# Designing a minibinder against a plant isochorismatase-like protein

The target is an isochorismatase-like domain-containing protein from Viridiplantae.

Target sequence: MTDSETCLICIDMQNEFCLPTSPLCVAGAMGCLPKVTEAIEAARAKHLHVIWVIREHHPSGVDIEYTRTHLFKDGGGSTVPGTKGAELVEGLEVRHGELVLVKKRFSAFLHTHLDLVLRRLKVRRVVLCGVQTPNCVRATAVDALGHDYEVAVLSDATASKSEAVQEANLEDMRCMGIVTPTTAAWAAAL

Starting minibinder: MKLTKEQRLERVRQKAANVKEHYEMMLAFLGKFGRNPKAVEIAEREYRAMMEKAARKYEEIEKED

The predicted pose of the binder on its target:
């Protein structure tokens, strides 16, 4: 267990959200992958906490948002454990000692033990990377802020369906007091 | 419905103010990891680029009929 007050949280870098053929693909997701990798490597090198947040849903679809139950019709599914869609994208690997937290909703805090874990680790600062900036990343950032964590969102290690959507959401988060460094700036500061 | 020239100039001024405020927040945040001159240099370079972009946009609008 490291002694850091900072946690890098990597959100939903799974095939369902990253591969072009997936129903929930985020168009910019594969483009941000090199920066996600850089962020993880920087955090590991400086012994920061790294938490992997992933979506996993029961094959019945009972625990997904009611607006997305259609994904489970006719034998379908989204991020069902054991499926290709639930796996992290190629190139990302959980290292021993790094926590994996499963969420069912957009925010990584909602109906999870994330706050409990962060408090036990004495984390004061959360740094977010992954996808999607307007959805899971933003919902998690806003909840972290609401729990009085200092919050950063890595501007180039997060992604949206377009540059316009990315820029708008980063600006909104900045207006809330969330900082949005590039991965390079953050890594250099560590 | 359509913004006037002065309204467009004011939006650029507000954008520049927001960029400056964010830069100050960024320096405070990065400083919490220790004083690394390279991180400050990177953040300052990005800030100057954004401020130069705002200045060019302001000048372009100001020159319109």
């Amino acid at each position: 267990m490291t002694d850091s007050e900072t946690c890098l949280i990597c959100i939903d870098m799974q095939n369902e959200f990253c591969l072009p053929t997936s129903p929930l693909c985020v168009a910019g997701a594969m483009g941000c992958l090199p920066k996600v990798t850089e962020a993880i490597e920087a955090a590991r090198a400086k012994h920061l906490h790294v938490i992997w947040v992933i979506r996993e849903h029961h094959p019945s679809g009972v625990d997904i948002e009611y607006t997305r139950t259609h994904l489970f019709k006719d034998g379908g599914g989204s991020t069902v454990p054991g499926t290709k869609g639930a796996e992290l994208v190629e190139g990302l690997e959980v290292r021993h000692g790094e926590l994996v937290l499963v969420k069912k909703r957009f925010s990584a805090f909602l109906h999870t033990h994330l706050d409990l874990v962060l408090r036990r680790l004495k984390v004061r600062r959360v740094v977010l990377c992954g996808v999607q900036t307007p959805n899971c990343v933003r919902a998690t950032a806003v909840d972290a802020l609401g729990h009085d964590y200092e919050v950063a969102v890595l501007s180039d290690a997060t992604a949206s369906k377009s540059e316009a959507v990315q820029e708008a959401n980063l600006e909104d988060m900045r207006c809330m007091g969330i900082v949005t460094p590039t991965t390079a700036a953050w890594a250099a500061a560590l | 419905m359509k913004l006037t020239k002065e309204q467009r100039l004011e939006r650029v001024r507000q954008k520049a103010a927001n960029v400056k405020e964010h830069y100050e927040m960024m320096l405070a945040f990065l400083g919490k990891f220790g004083r690394n001159p390279k991180a400050v240099e990177i953040a300052e370079r990005e800030y100057r680029a954004m401020m130069e972009k705002a200045a060019r946009k302001y000048e372009e609008i100001e020159k319109e009929d």

All structures and binding effects here, however plausible, come from computation rather than measurement.

## The first helix

The first candidate, M26H, is predicted to bind far worse than the starting design, which remains the template (the best design so far). In the binder's first helix, Met26 rests against the target's loop residues Thr180 and Pro181. The histidine variant cannot be placed reliably, but a rigid, polar ring probably suits this spot poorly.

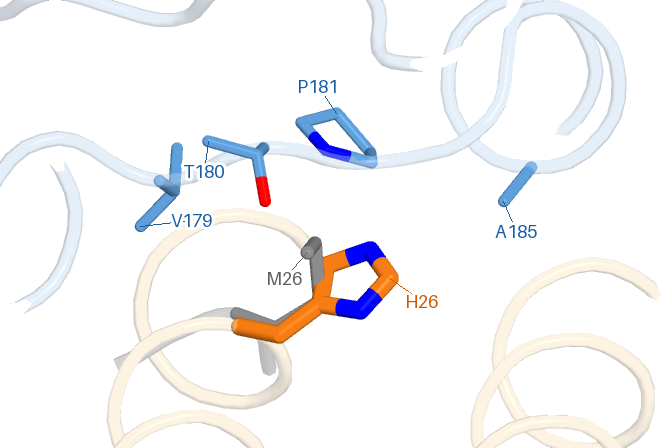
M26H beside target Val179, Thr180 and Pro181, with the old side chain gray, the new one orange and the target's residues blue. Dashes in these pictures mark polar contacts in a single prediction; a bond that most other predictions lack is treated as absent in the text.

With K32L, computed binding goes down. Binder Lys32 forms a salt bridge with target Glu150 while lying against the similarly charged Arg125. The new pose is uncertain, though losing the bridge may cost more than relieving the repulsion gains.

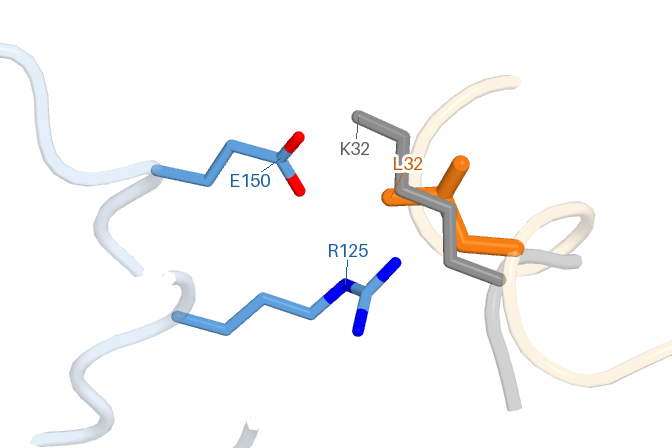
K32L with target Arg125 and Glu150.

## The aromatic residues and the second helix

Combining F29Y, F33Y and E46D leaves computed binding about level, so the template stays. Binder Phe29 contacts target Ala152, Val179 and Trp186, of which Tyr29 keeps only Val179. Binder Phe33 lies among target Thr6, Trp186, Ala189 and Leu190, whereas Tyr33 hydrogen-bonds to Arg125 instead. On the second helix, Asp46 turns a marginal contact with target Thr182 into a hydrogen bond. New polar contacts may offset the lost nonpolar ones.

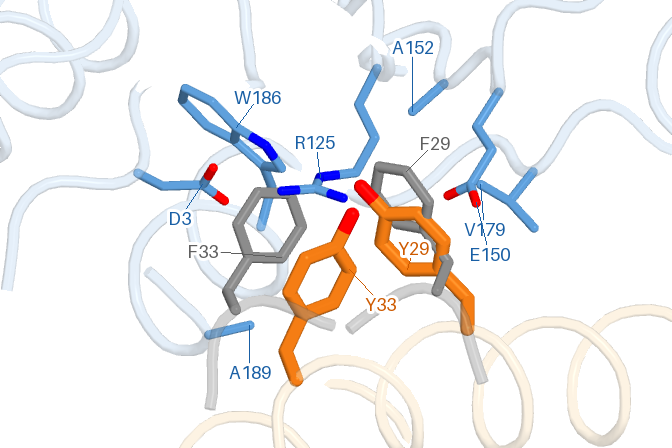
F33Y and F29Y with target Arg125, Ala152, Val179 and Trp186.

I42V is predicted to bind worse. The binder's Ile42 meets Ala184 and Ala185 on a target helix. No dependable pose emerges, but valine, a carbon shorter, may not reach these small side chains.

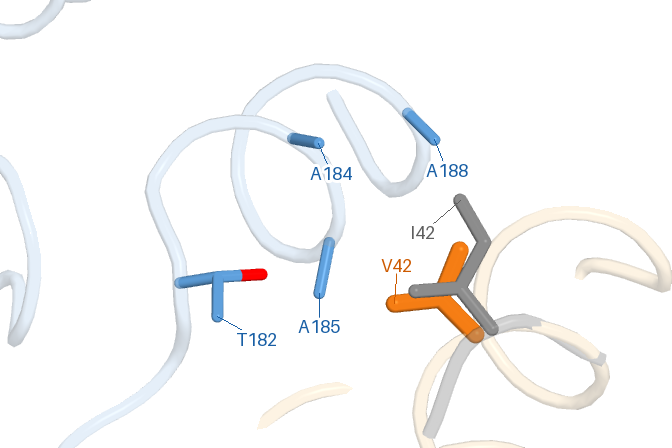
I42V laid onto the template's pose, near target Ala184 and Ala185.

Computed binding falls sharply for F29L, L30A and F33A together, and the arrangement becomes uncertain. Both binder phenylalanines contact target Trp186, and Leu30 contacts Ala189. Shrinking them all presumably strips away much of the nonpolar interface, though no single substitution can be blamed.

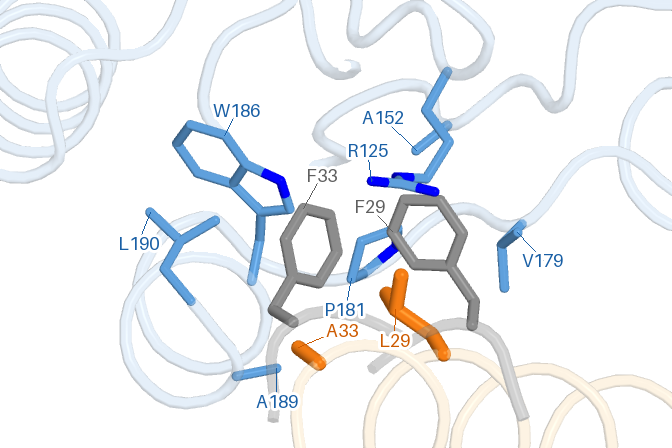
F33A and F29L with target Val179, Trp186, Ala189 and Leu190.

## Along the target's loop and terminal helix

For M25I, predicted binding is worse. Binder Met25 lies over target Gly177 and Val179. The variant's position is unresolved; a flexible, unbranched chain may follow this loop better than isoleucine can.

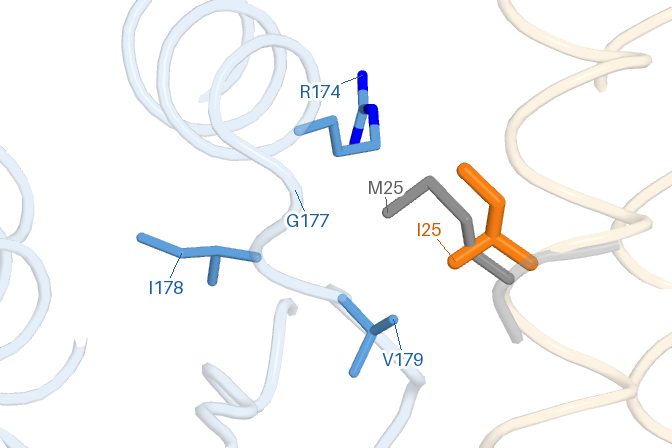
M25I beside target Gly177 and Val179.

A39L sends computed binding far down. Ala39, on the binder's second helix, sits against target Ala188 and Ala189. Such a close approach probably leaves little room for leucine, although there is no trustworthy pose to show this.

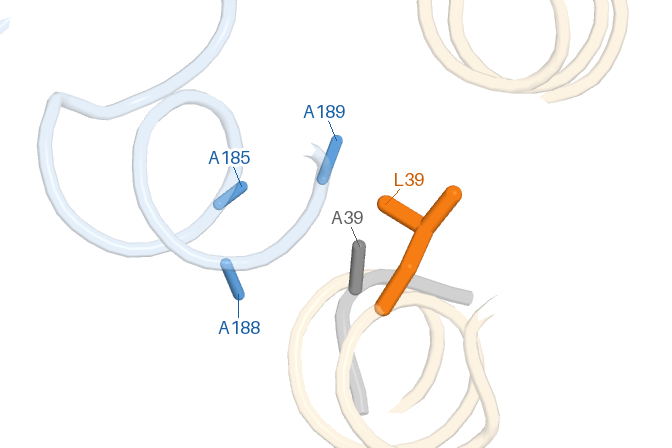
A39L facing target Ala188 and Ala189.

The M26S candidate is predicted to bind worse, and its placement is in doubt. Small, polar serine probably cannot replace the nonpolar surface that methionine presents to target Thr180 and Pro181.

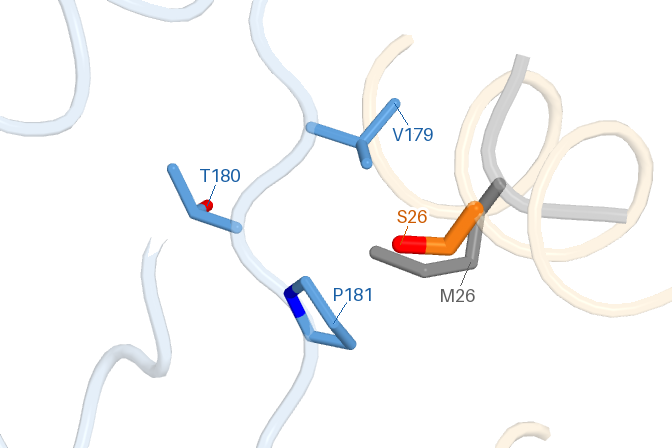
M26S with target Val179, Thr180 and Pro181.

## The binder's loop and second helix

G34W lowers computed binding. Gly34, in the loop between the binder's helices, only grazes target Ala189, and the variant yields no reliable pose. Contacts say little here; the turn may need glycine's backbone freedom.

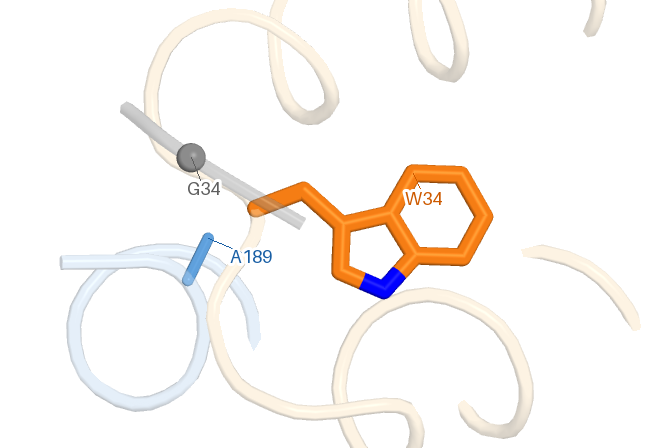
G34W near target Ala189.

E46D alone is predicted to bind better and becomes the template. Both glutamate and aspartate merely brush target Thr182 in this comparison, so the contacts do not explain the gain. The earlier, level result with both tyrosines evidently hid a useful substitution.

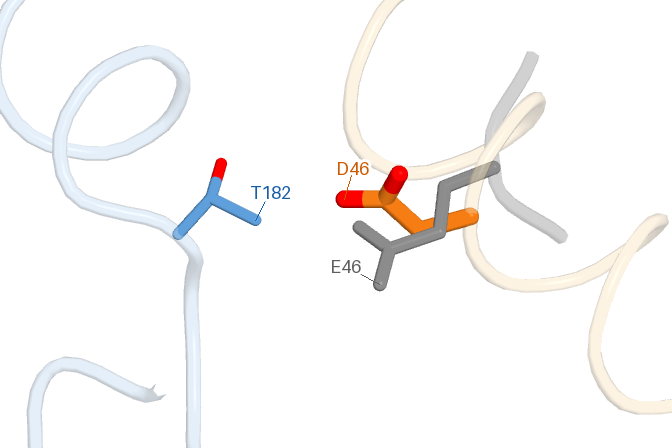
E46D beside target Thr182.

With A39F, computed binding goes down. Phe39 keeps alanine's contacts with target Ala188 and Ala189, but the first helix shifts its hold. Binder Met25 loses target Val179, Met26 loses Thr180, and Phe29 trades Trp186 for Glu150 and Val151, while Leu30 gains Ala185. Together with A39L, this suggests that bulk here disturbs the wider fit.

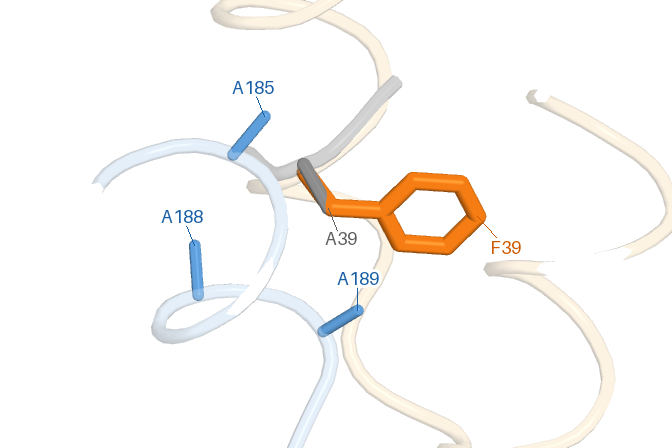
A39F against target Ala185, Ala188 and Ala189.

## The nonpolar centre

F29V is predicted to bind far worse. The binder's phenylalanine ring spans target Ala152, Val179 and Trp186. Valine is probably too short to do so, and the complex is no longer modelled with confidence.

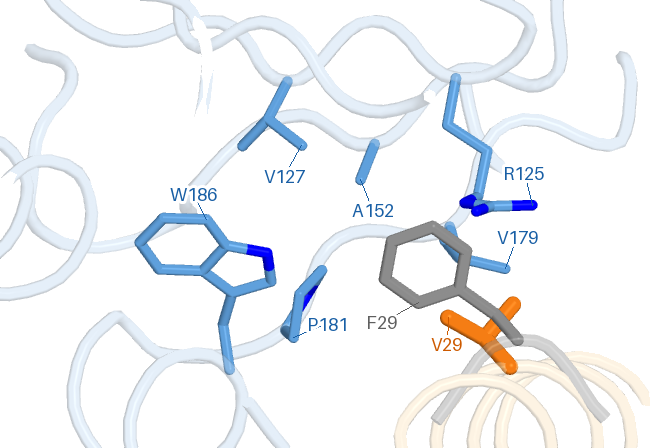
F29V among target Ala152, Val179 and Trp186.

A large drop in computed binding also follows L30K, F33A and I42N together. These put a charge where binder Leu30 meets target Ala189, remove the ring beside Trp186 and Leu190, and bring an amide to Ala184 and Ala185. Each could contribute, and the uncertain pose cannot separate them.

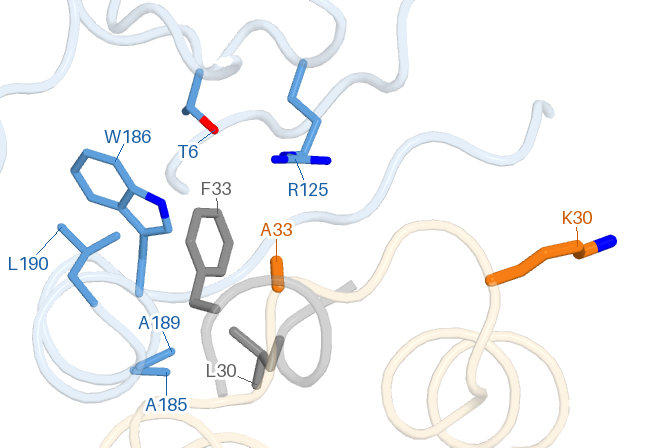
F33A and L30K laid onto the template's pose, near target Trp186, Ala189 and Leu190.

L30V by itself is predicted to bind far worse, again without a settled pose. Valine may fall short of target Ala189, which leucine reaches, and its branching near the backbone is less favorable in a helix.

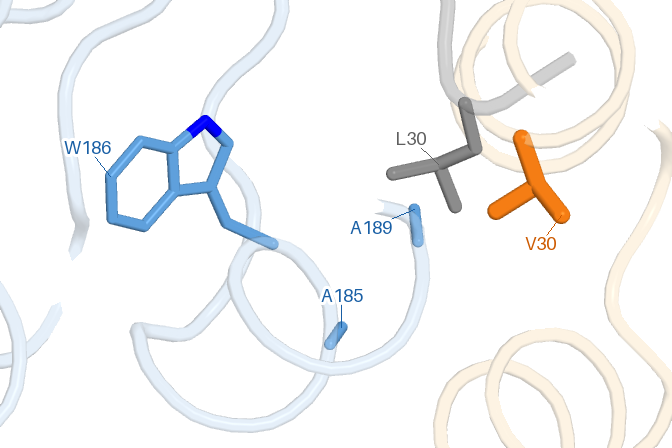
L30V with target Ala185, Trp186 and Ala189.

## The first helix and the adjoining loop

Computed binding goes up with N18D, F33Y and N36K, and all are carried into the template. Binder Tyr33 stays against target Thr6, Ala189 and Leu190 and adds hydrogen bonds to Thr6 and Trp186, a different arrangement from the one it took alongside Tyr29. In the binder's loop, Asn36 bonded to the target backbone at Ala188; Lys36 bonds to it at Ala189 and Leu190. Asn18 skimmed target Cys175, while Asp18 has no lasting contact. The new hydrogen bonds are a plausible source of the gain, but no substitution is isolated.

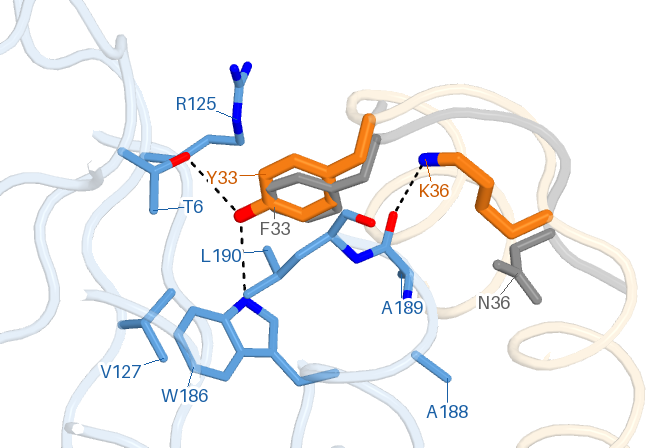
F33Y and N36K with target Thr6, Trp186, Ala189 and Leu190.

M26V is predicted to bind better and joins the template. In the preceding design, Met26 touches target Val179, Thr180 and Pro181; valine keeps only Val179. Meanwhile binder Met25 regains Val179, Leu30 reaches Ala185 and Tyr33 settles against Trp186, although some other contacts lapse, including Lys36's bond to Leu190. A compact side chain may let its neighbors seat better. Given the histidine and serine results on the starting design, it probably also needs to be nonpolar.

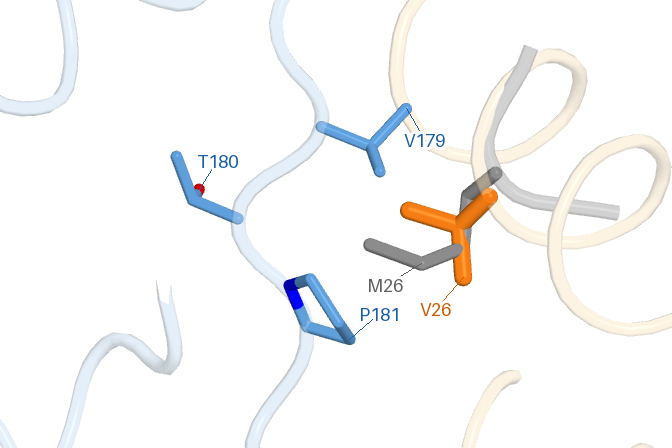
M26V beside target Val179, Thr180 and Pro181.

The candidate with F29L, K32S and M50K is predicted to bind worse. Binder Phe29 covers target Arg125, Glu150, Ala152 and Val179, whereas Leu29 reaches only Val179 and Pro181. Ser32 gives up the salt bridge to target Glu150, making a backbone hydrogen bond to Arg125 instead. Lys50 loses methionine's faint contact with target Arg174. Elsewhere, binder Leu30 leaves Ala185 and Trp186, and Tyr33 loses its bond to Thr6. The decline fits the F29V and K32L results but cannot be assigned to one substitution.

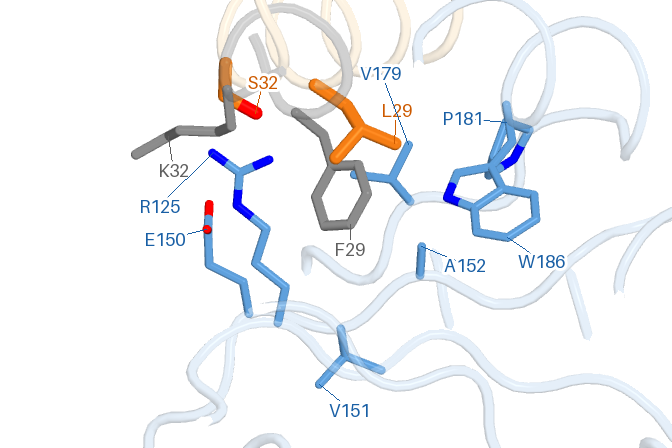
F29L and K32S with target Arg125, Glu150, Ala152 and Val179.

## The interface as a whole

The best design carries N18D, M26V, F33Y, N36K and E46D. It is predicted to bind far better than the start, with a confidently modelled interface.

Final sequence: MKLTKEQRLERVRQKAADVKEHYEMVLAFLGKYGRKPKAVEIAERDYRAMMEKAARKYEEIEKED

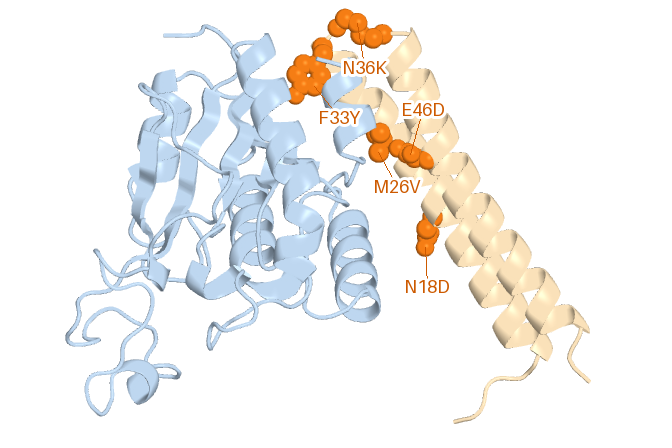
The final complex, with the target pale blue, the binder pale orange and side chains that differ from the start as orange spheres.

The predictions favor a nonpolar binder face over target Ala152, Val179 and the helix from Ala184 to Ala189. That face uses flexible methionine at binder position 25, compact valine at 26, phenylalanine at 29, and the reach of Leu30 and Ile42. Small residues do best at 39, opposite target Ala188 and Ala189, and at 34 in the turn.

Around it, the models favor binder Lys32 paired with target Glu150, and Asp46, which hydrogen-bonds to Thr182 in the final complex. Tyr33, bonding to target Thr6 and Trp186, and Lys36, bonding to the Ala189 backbone, are supported only as a group with Asp18. That aspartate ends up near the like charge of target Glu171, so its own value is doubtful. Binder His22 holds target Arg174 and the Thr180 backbone but is never varied.

The predictions argue against shortening binder residues 29, 30 or 42, adding bulk at 34 or 39, branching at 25, polar side chains at 26, and removing the positive charge at 32.